Student: The target is a resuscitation-promoting factor core lysozyme-like domain-containing protein from Actinomycetota.

Target sequence: MPPGWQPLGGTFACIRQMESSDNYSEPGGGAYQFLDSTWHSLGQPGTASDAPPWVQDAMAVELQQRSGWSQWTTAPLCGR

Starting antibody Fv, numbered sequentially along each chain: VH: QVQLQQSGDDLVKPGASVKLSCKASGYTFTEYSIDWIKQRPGQGLEWIGRIYLYFGLVYYNEIFKGKATLTVDISSSTAYIQLSSLSSEDSAVYFCARMATGSNALAYWGQGTSVTVSS VL: DIQMTQSPASLSASVGETVTITCRTSGDDGNGLAWYQQKQGKSPQLLVYNANKLADGVPSRFSGSGSVTQYTLKISSLQPEDFGNYYCQHDYKAITTFGGGTKVEIK

Predicted complex (target, then binder):
Amino acid sequence: MPPGWQPLGGTFACIRQMESSDNYSEPGGGAYQFLDSTWHSLGQPGTASDAPPWVQDAMAVELQQRSGWSQWTTAPLCGR
Amino acid sequence: QVQLQQSGDDLVKPGASVKLSCKASGYTFTEYSIDWIKQRPGQGLEWIGRIYLYFGLVYYNEIFKGKATLTVDISSSTAYIQLSSLSSEDSAVYFCARMATGSNALAYWGQGTSVTVSS
Amino acid sequence: DIQMTQSPASLSASVGETVTITCRTSGDDGNGLAWYQQKQGKSPQLLVYNANKLADGVPSRFSGSGSVTQYTLKISSLQPEDFGNYYCQHDYKAITTFGGGTKVEIK
């Protein structure tokens, strides 16, 4: 675990809650419910639920900046 | 307004190290990564790497592995690049940049920091 | 690794002319390509993203086109403020690559 890492707050925390009940080990895509194809397009191997929580957070940031909040149908429930 | 404010220019000796900063403002810092780009005098743009806010999750251009180390301090909304074992080839302007929302394009650039390695 | 070939490396043109800059990539990942303008001593400025979309505030005399492995930036009716350097940029699996650049000079 990186020193000083804490789960992302704000919109990302809300998305984790809506997608997986804030569970980084949630089957079918981890905390953010990444599709395997999306996960691989971000340069990551395997499936998201097998990655450390801080990797899942970073990939959520990359996905949001590359493709926008529409990548999560739950984002409107989080003010996006 | 999104702003990336970079640290002042440096004159450094060969073999030394330098750490440059990029302070972000005008957006939620934790929602975006930061890219670093090198430009030697009279040369083109060369991508160094991208950091996703957490130490240890950095994508590097292979030629900069072992030369550049990217870090962030979330509490100060500041990204850093450390350059080690400096030589004349490291004399350049270094930019930080942030992507536009919804694309891979770098919409926001810092003003650049000039590093001069002198004998 | 994705290679980027940008051409020409330099060109000279008069005010009012139309110029074209080309960028070729060695592979396609379905992502669009970006174009930047850089004036001497300044930071690059985004002109075009996703191959053909103008960034905010960019004059309509700039246009981008192309797909797959060949992309073009066109500057219609060149203005004095358009002289400078131009770069293309591609991102493939989170690795960004810039073209070698095109210097546009006044004839």

Tutor: All structures and binding outcomes here are predictions, with no measurements behind them.

Student: What do VH Y32L in CDR-H1 and VH G56F in CDR-H2 do?

Tutor: The starting design has no reliable placement on the target, so its contacts are unknown. This candidate is less likely to bind, by the model. It cannot be placed either, leaving the result unexplained.

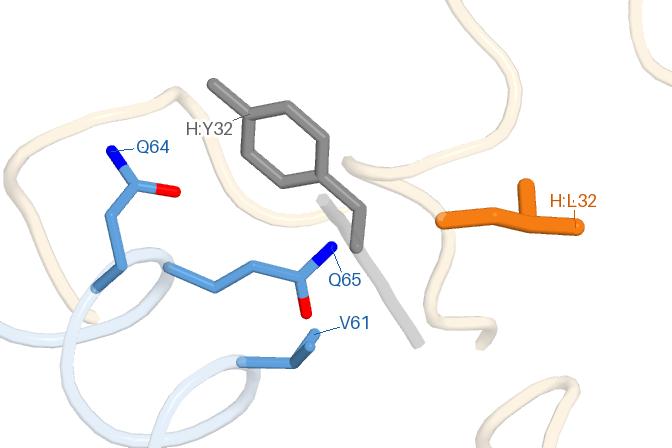
VH Y32L is shown with target V61, Q64 and Q65, the old side chain gray, the new one orange and the target residues blue. Here and below, any dashes link polar atoms that lie close in one sampled model; the text counts only contacts that most of the models share.

Student: What about VH Y52A in CDR-H2, VL N52D in CDR-L2 and VL A94M in CDR-L3?

Tutor: Together they are predicted to strengthen binding, giving the best design so far. A credible pose emerges: VL M94 lies against target L42, E62 and R66, VH A52 grazes target E62, and VL D52 makes no lasting contact. Methionine's reach may help, but no substitution is isolated.

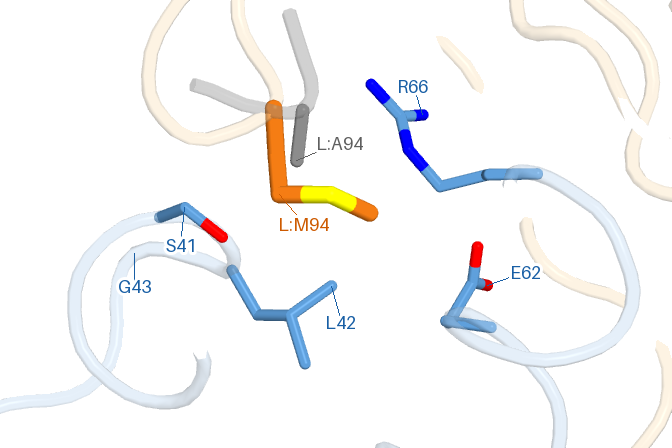
VL A94M is shown with target L42, E62 and R66.

Student: And VH F55L with G102S?

Tutor: VH F55 in CDR-H2 rests on target P2, W5, L8, D57 and A58, while VH G102 in CDR-H3 shares a backbone hydrogen bond with target Q65. The pair is predicted to weaken binding greatly. The pose becomes uncertain, perhaps because leucine covers less of that largely nonpolar patch or serine constrains the loop.

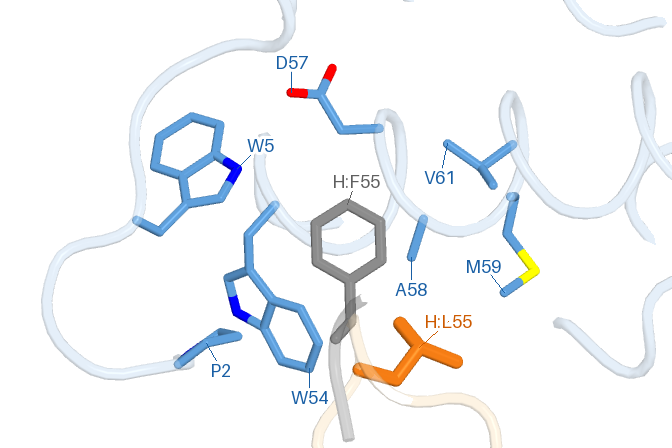
VH F55L is overlaid on the earlier pose beside target P2, W5, D57 and A58.

Student: How do VH A52I and M99I fare?

Tutor: VH A52 only grazes target E62, and VH M99 in CDR-H3 contacts target R66. This candidate is more likely to bind, by the model, and both substitutions are kept. VH I52 now sits against target E62, and VH I99 against Q65 and R66. VH Y32 gains a hydrogen bond to target Q65, and VH Y59 one to the target L42 backbone, although VH S33 and Y54 each lose a contact. The branched side chains plausibly fill space along the target helix.

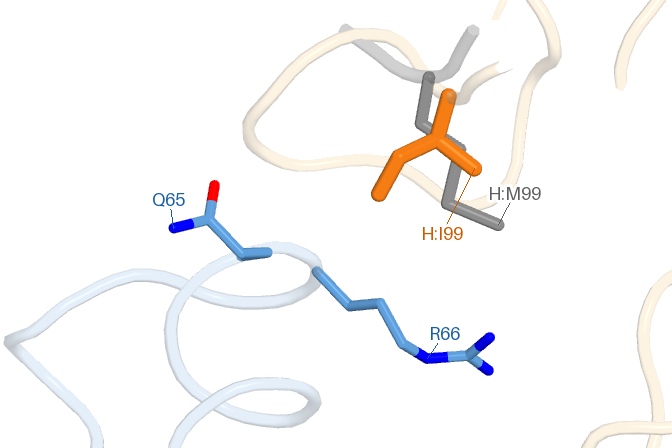
VH M99I is shown with target Q65 and R66.

Student: What happens with VH R50N and Y59K in CDR-H2?

Tutor: VH R50 lies near the similarly charged target R66. VH Y59 touches target G43 and hydrogen-bonds to Q44 and the L42 backbone. By the model, the candidate is far less likely to bind. VH N50 contacts target R66, but VH K59 merely brushes L42 and E62. Losing the tyrosine's bonds may outweigh any relief from repulsion.

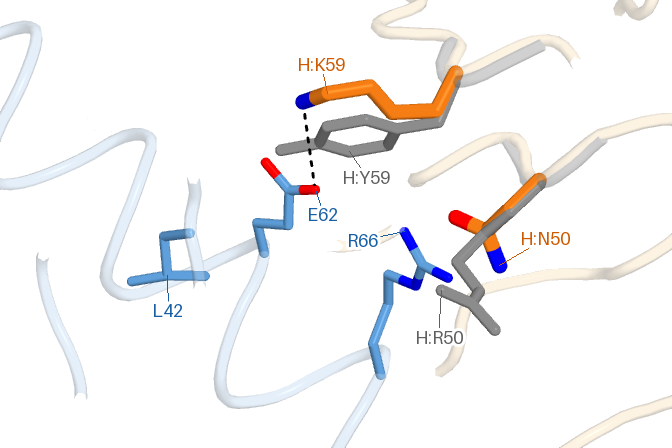
VH Y59K and R50N appear with target L42, E62 and R66, the old binder overlaid on the new pose.

Student: And VH I52L with S103K?

Tutor: VH I52 contacts target E62, and VH S103 in CDR-H3 bonds backbone to backbone with target R66. These substitutions are predicted to weaken binding. VH L52 adds contact with target A58, but VH K103 loses the backbone bond, possibly because lysine sits poorly beside a positive arginine.

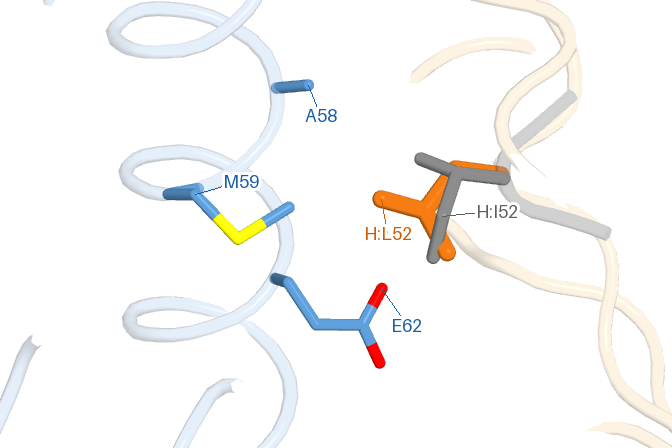
VH I52L is shown with target A58, M59 and E62.

Student: What about VH Y59F with G102A?

Tutor: VH Y59 hydrogen-bonds to target L42 and Q44, and VH G102 to target Q65. Binding is predicted to weaken sharply. VH A102 keeps its backbone bond, whereas VH F59 loses both bonds and only skims the surface. That points to the missing hydroxyl, though alanine could contribute.

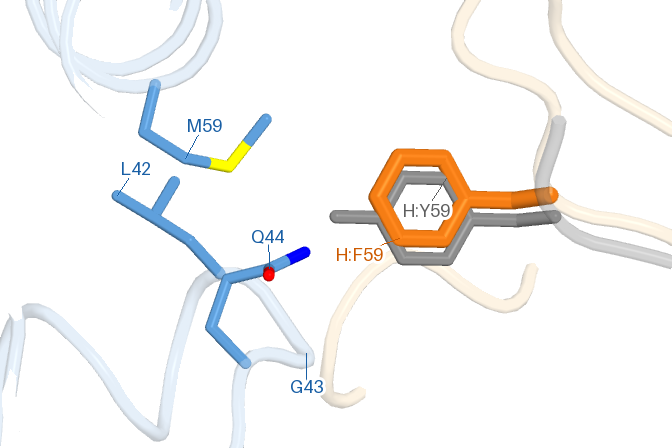
VH Y59F is shown with target L42, G43 and Q44.

Student: What do VH F55W and I99Y do?

Tutor: VH F55 now covers target W5, L8, W54, D57 and A58, and VH I99 meets target Q65 and R66. The model makes this candidate less likely to bind. VH W55 rests only on target P2, and VH Y99 only on Q65. The larger side chains may displace the binder, since VH E31 picks up target F12, Q64 and W69.

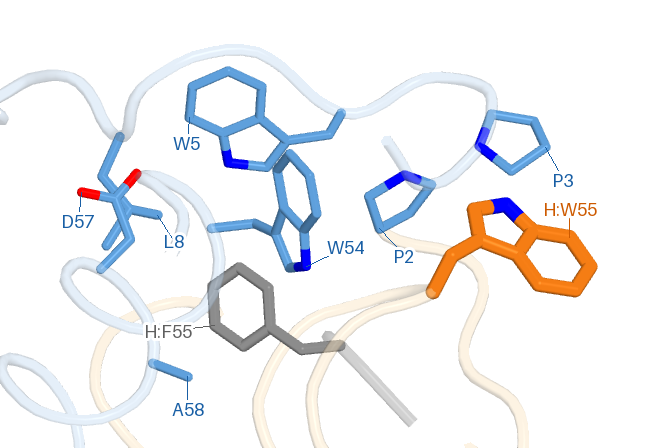
VH F55W is shown with target P2, W5, L8 and W54.

Student: And VH S33G in CDR-H1 with VH F55Y?

Tutor: VH S33 brushes target E62, and VH F55 covers that same patch. This pair is predicted to weaken binding substantially. VH G33 has no stable contact, and VH Y55 lies against just target P2 and W5. A hydroxyl may suit the patch poorly, or glycine may loosen its loop.

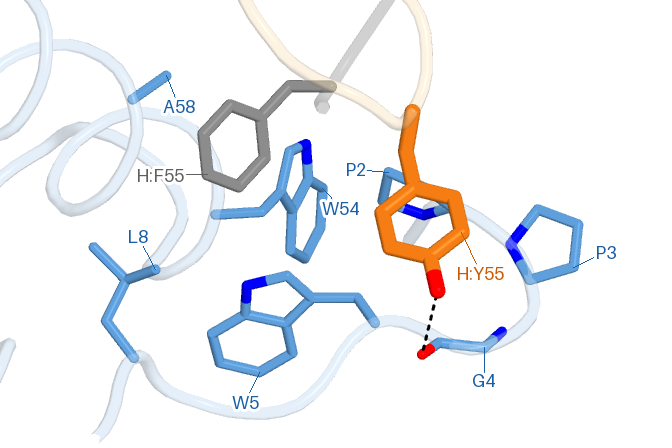
VH F55Y is shown with target P2, W5, L8 and W54.

Student: How about VH Y32N with N104E?

Tutor: VH Y32 leans on target Q65 and hydrogen-bonds to it, while VH N104 in CDR-H3 bonds to target R66. The candidate is less likely to bind, by the model. VH E104 forms a salt bridge with target R66, but VH N32 scarcely reaches Q65. The new charge pair may not repay the lost tyrosine contact.

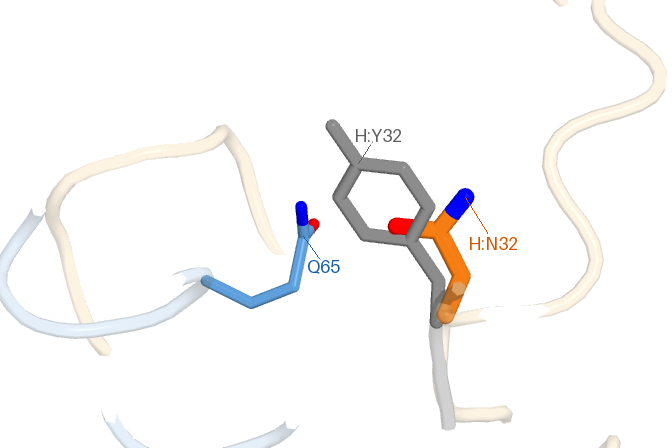
VH Y32N is shown with target Q65.

Student: What follows from VH I99Q and VL M94W?

Tutor: VH I99 contacts target Q65 and R66, and VL M94 contacts target L42, E62 and R66. A large weakening of binding is predicted. No dependable pose remains, so I can only suggest that glutamine is too polar or tryptophan too bulky here.

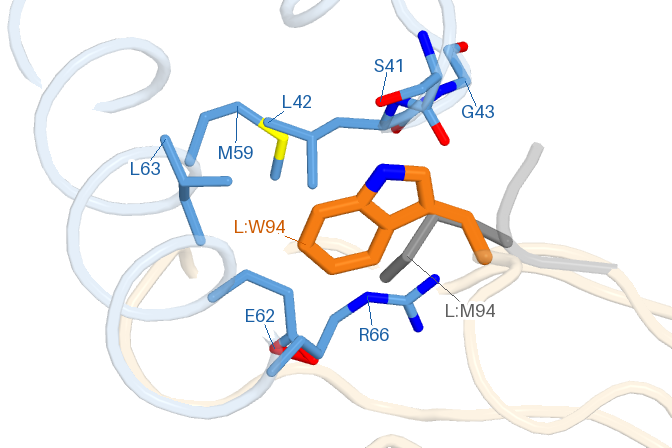
VL M94W is overlaid on the earlier pose beside target L42, E62 and R66.

Student: And VH S33Y, L57I and S103T?

Tutor: VH S33 grazes target E62, VH L57 in CDR-H2 brushes target Q44, W54 and M59, and VH S103 bonds to the target R66 backbone. By the model, this candidate is much less likely to bind. Its placement is unreliable, so contacts offer no explanation, though tyrosine might crowd a space that suits serine.

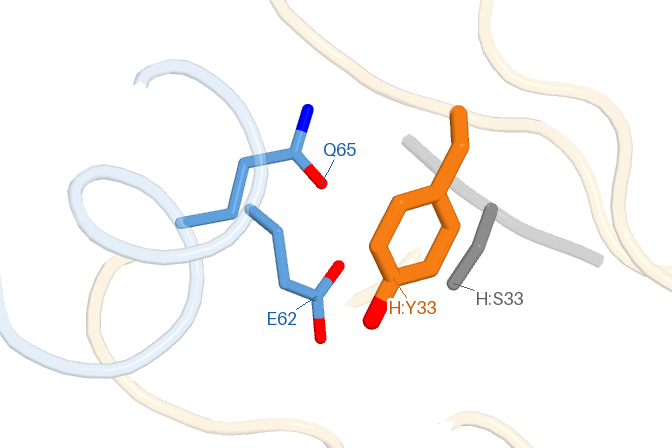
VH S33Y is shown with target E62 and Q65.

Student: What if VH L57I comes with S103K?

Tutor: Starting from those same light contacts and backbone bond, the pair is predicted to weaken binding. VH I57 settles against target W54 and A58, but VH K103 again loses the bond to target R66. VH Y32 and F55 also lose contacts. The recurring loss casts suspicion on lysine without isolating it.

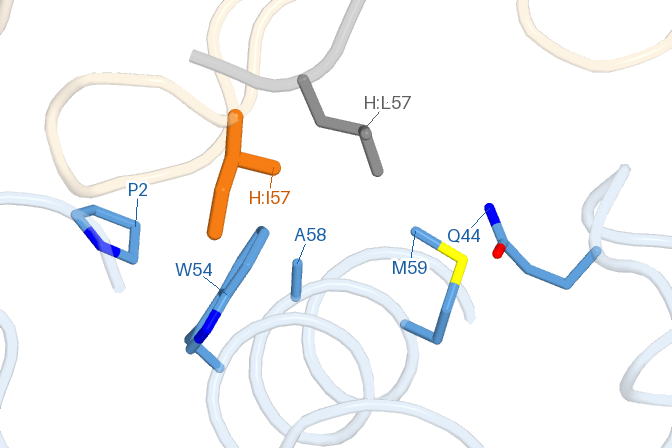
VH L57I is shown with target Q44, W54, A58 and M59.

Student: What about VH A107G in CDR-H3 and VL K93E in CDR-L3?

Tutor: VH A107 has no persistent target contact, and VL K93 skims target H40, S41 and G43. The substitutions are predicted to strengthen binding, and both join the best design so far. VL E93 rests against target H40, and VH Y54 regains target L8. Glutamate may suit the histidine better than lysine does. VH G107 stays off the target, so any effect it has is probably indirect.

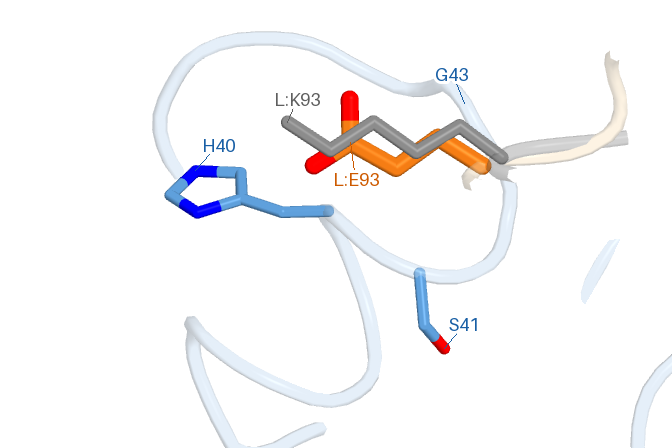
VL K93E is shown with target H40, S41 and G43.

Student: And VH T101S in CDR-H3 with VL D91E in CDR-L3?

Tutor: VH T101 lightly touches target Q65, as VL D91 does target R66. The candidate is less likely to bind, by the model. VH S101 keeps its faint contact and VL E91 forms a salt bridge with target R66, but VH S33 and N104 lose their hydrogen bonds to that arginine. The longer acid may draw it away from those partners.

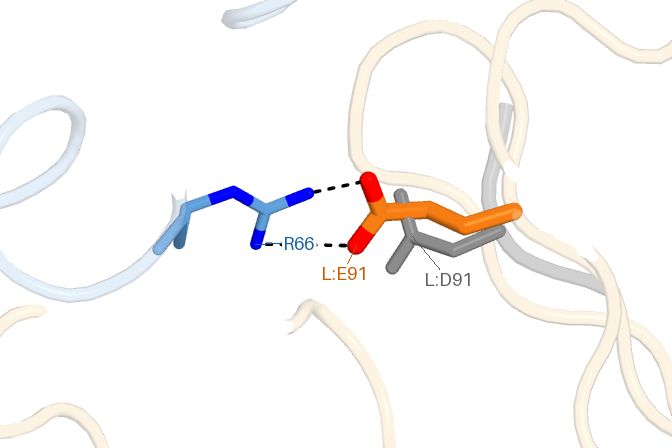
VL D91E is shown with target R66.

Student: How do VH Y32I, F55L and G102N fare?

Tutor: VH Y32 and G102 hydrogen-bond to target Q65, and VH F55 now rests on target P2, W5 and W54. Binding is predicted to weaken. VH N102 keeps its bond and adds one to the target G68 backbone, and VL D91 gains a salt bridge to target R66. However, VH I32 touches target Q65 without bonding, and VH L55 trades target W5 for A58. Losing the aromatics may outweigh the gains.

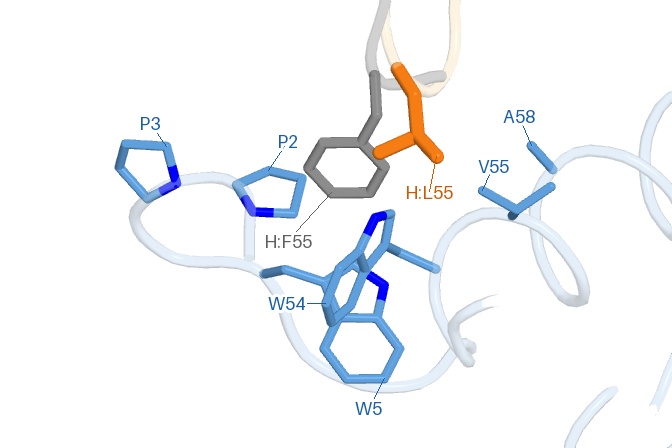
VH F55L is shown with target P2, W5, W54 and A58.

Student: What about VH Y54G with T101S?

Tutor: VH Y54 in CDR-H2 covers target W5, L8, D57 and A58 and bonds to the Q6 backbone, while VH T101 grazes target Q65. The model rates this candidate less likely to bind. VH S101 still grazes target Q65, but VH G54 makes no lasting contact, and VH Y32 and S33 lose hydrogen bonds. Removing the ring is a plausible cause, though serine may contribute.

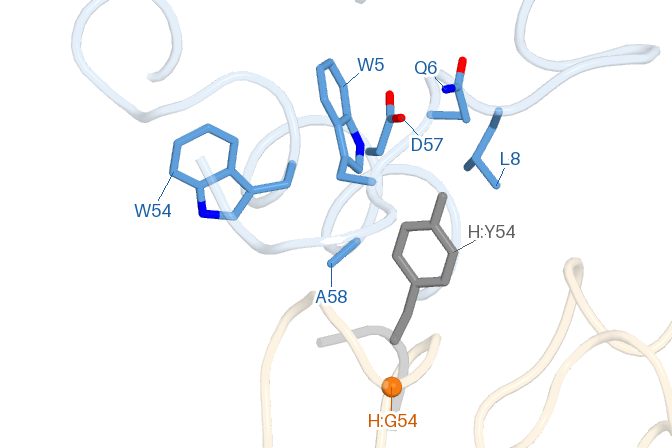
VH Y54G is shown with target W5, Q6, L8, D57 and A58.

Student: And VH E31D, Y59S and I99F?

Tutor: VH E31 in CDR-H1 brushes target V61, E62 and Q65, VH Y59 bonds to target L42 and Q44, and VH I99 meets target Q65 and R66. The trio is predicted to weaken binding greatly. VH D31 reaches target Q64 and W69 and forms a salt bridge with R80. VH F99 keeps both partners, but VH S59 loses its hold. The new contacts apparently cannot replace the tyrosine's.

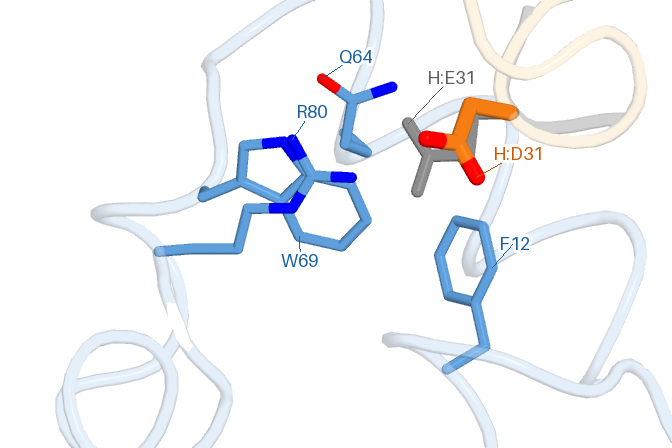
VH E31D appears with target Q64, W69 and R80, the old binder overlaid on the new pose.

Student: Which design is best overall?

Tutor: The one carrying VH Y52I (by way of alanine), M99I and A107G, with VL N52D, K93E and A94M. By the model, it is far more likely to bind than the start, and its interface is predicted with moderate confidence.

Its sequence is: VH: QVQLQQSGDDLVKPGASVKLSCKASGYTFTEYSIDWIKQRPGQGLEWIGRIILYFGLVYYNEIFKGKATLTVDISSSTAYIQLSSLSSEDSAVYFCARIATGSNALGYWGQGTSVTVSS VL: DIQMTQSPASLSASVGETVTITCRTSGDDGNGLAWYQQKQGKSPQLLVYNADKLADGVPSRFSGSGSVTQYTLKISSLQPEDFGNYYCQHDYEMITTFGGGTKVEIK

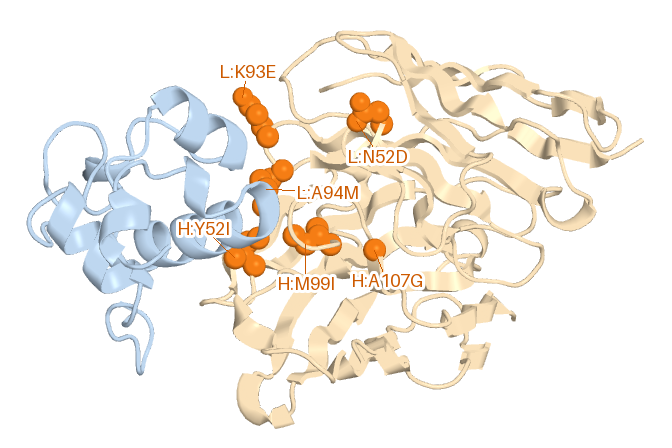
The whole final complex shows the target in pale blue and the binder in pale orange, with side chains that differ from the start as orange spheres.

Student: What does this target want from a binder?

Tutor: The substitutions come in groups, so preferences at single positions are inferences. Along the target helix bearing E62, Q65 and R66, the predictions favor medium-sized nonpolar side chains at VH I52, VH I99 and VL M94. Around them, they favor hydrogen bonds from VH Y32, S33 and N104, and small residues at VH G102 and S103 for backbone pairing.

On the target patch around W5, they favor the aromatic pair VH Y54 and F55. At target L42 to Q44, they favor VH Y59 with its hydroxyl, and beside target H40, glutamate at VL 93.

They argue against replacing those aromatics, even with close relatives, against lysine at VH 103, and against large rings at VH 33, VH 99 or VL 94. They also favor preserving the existing hydrogen bonds over trading them for a new salt bridge.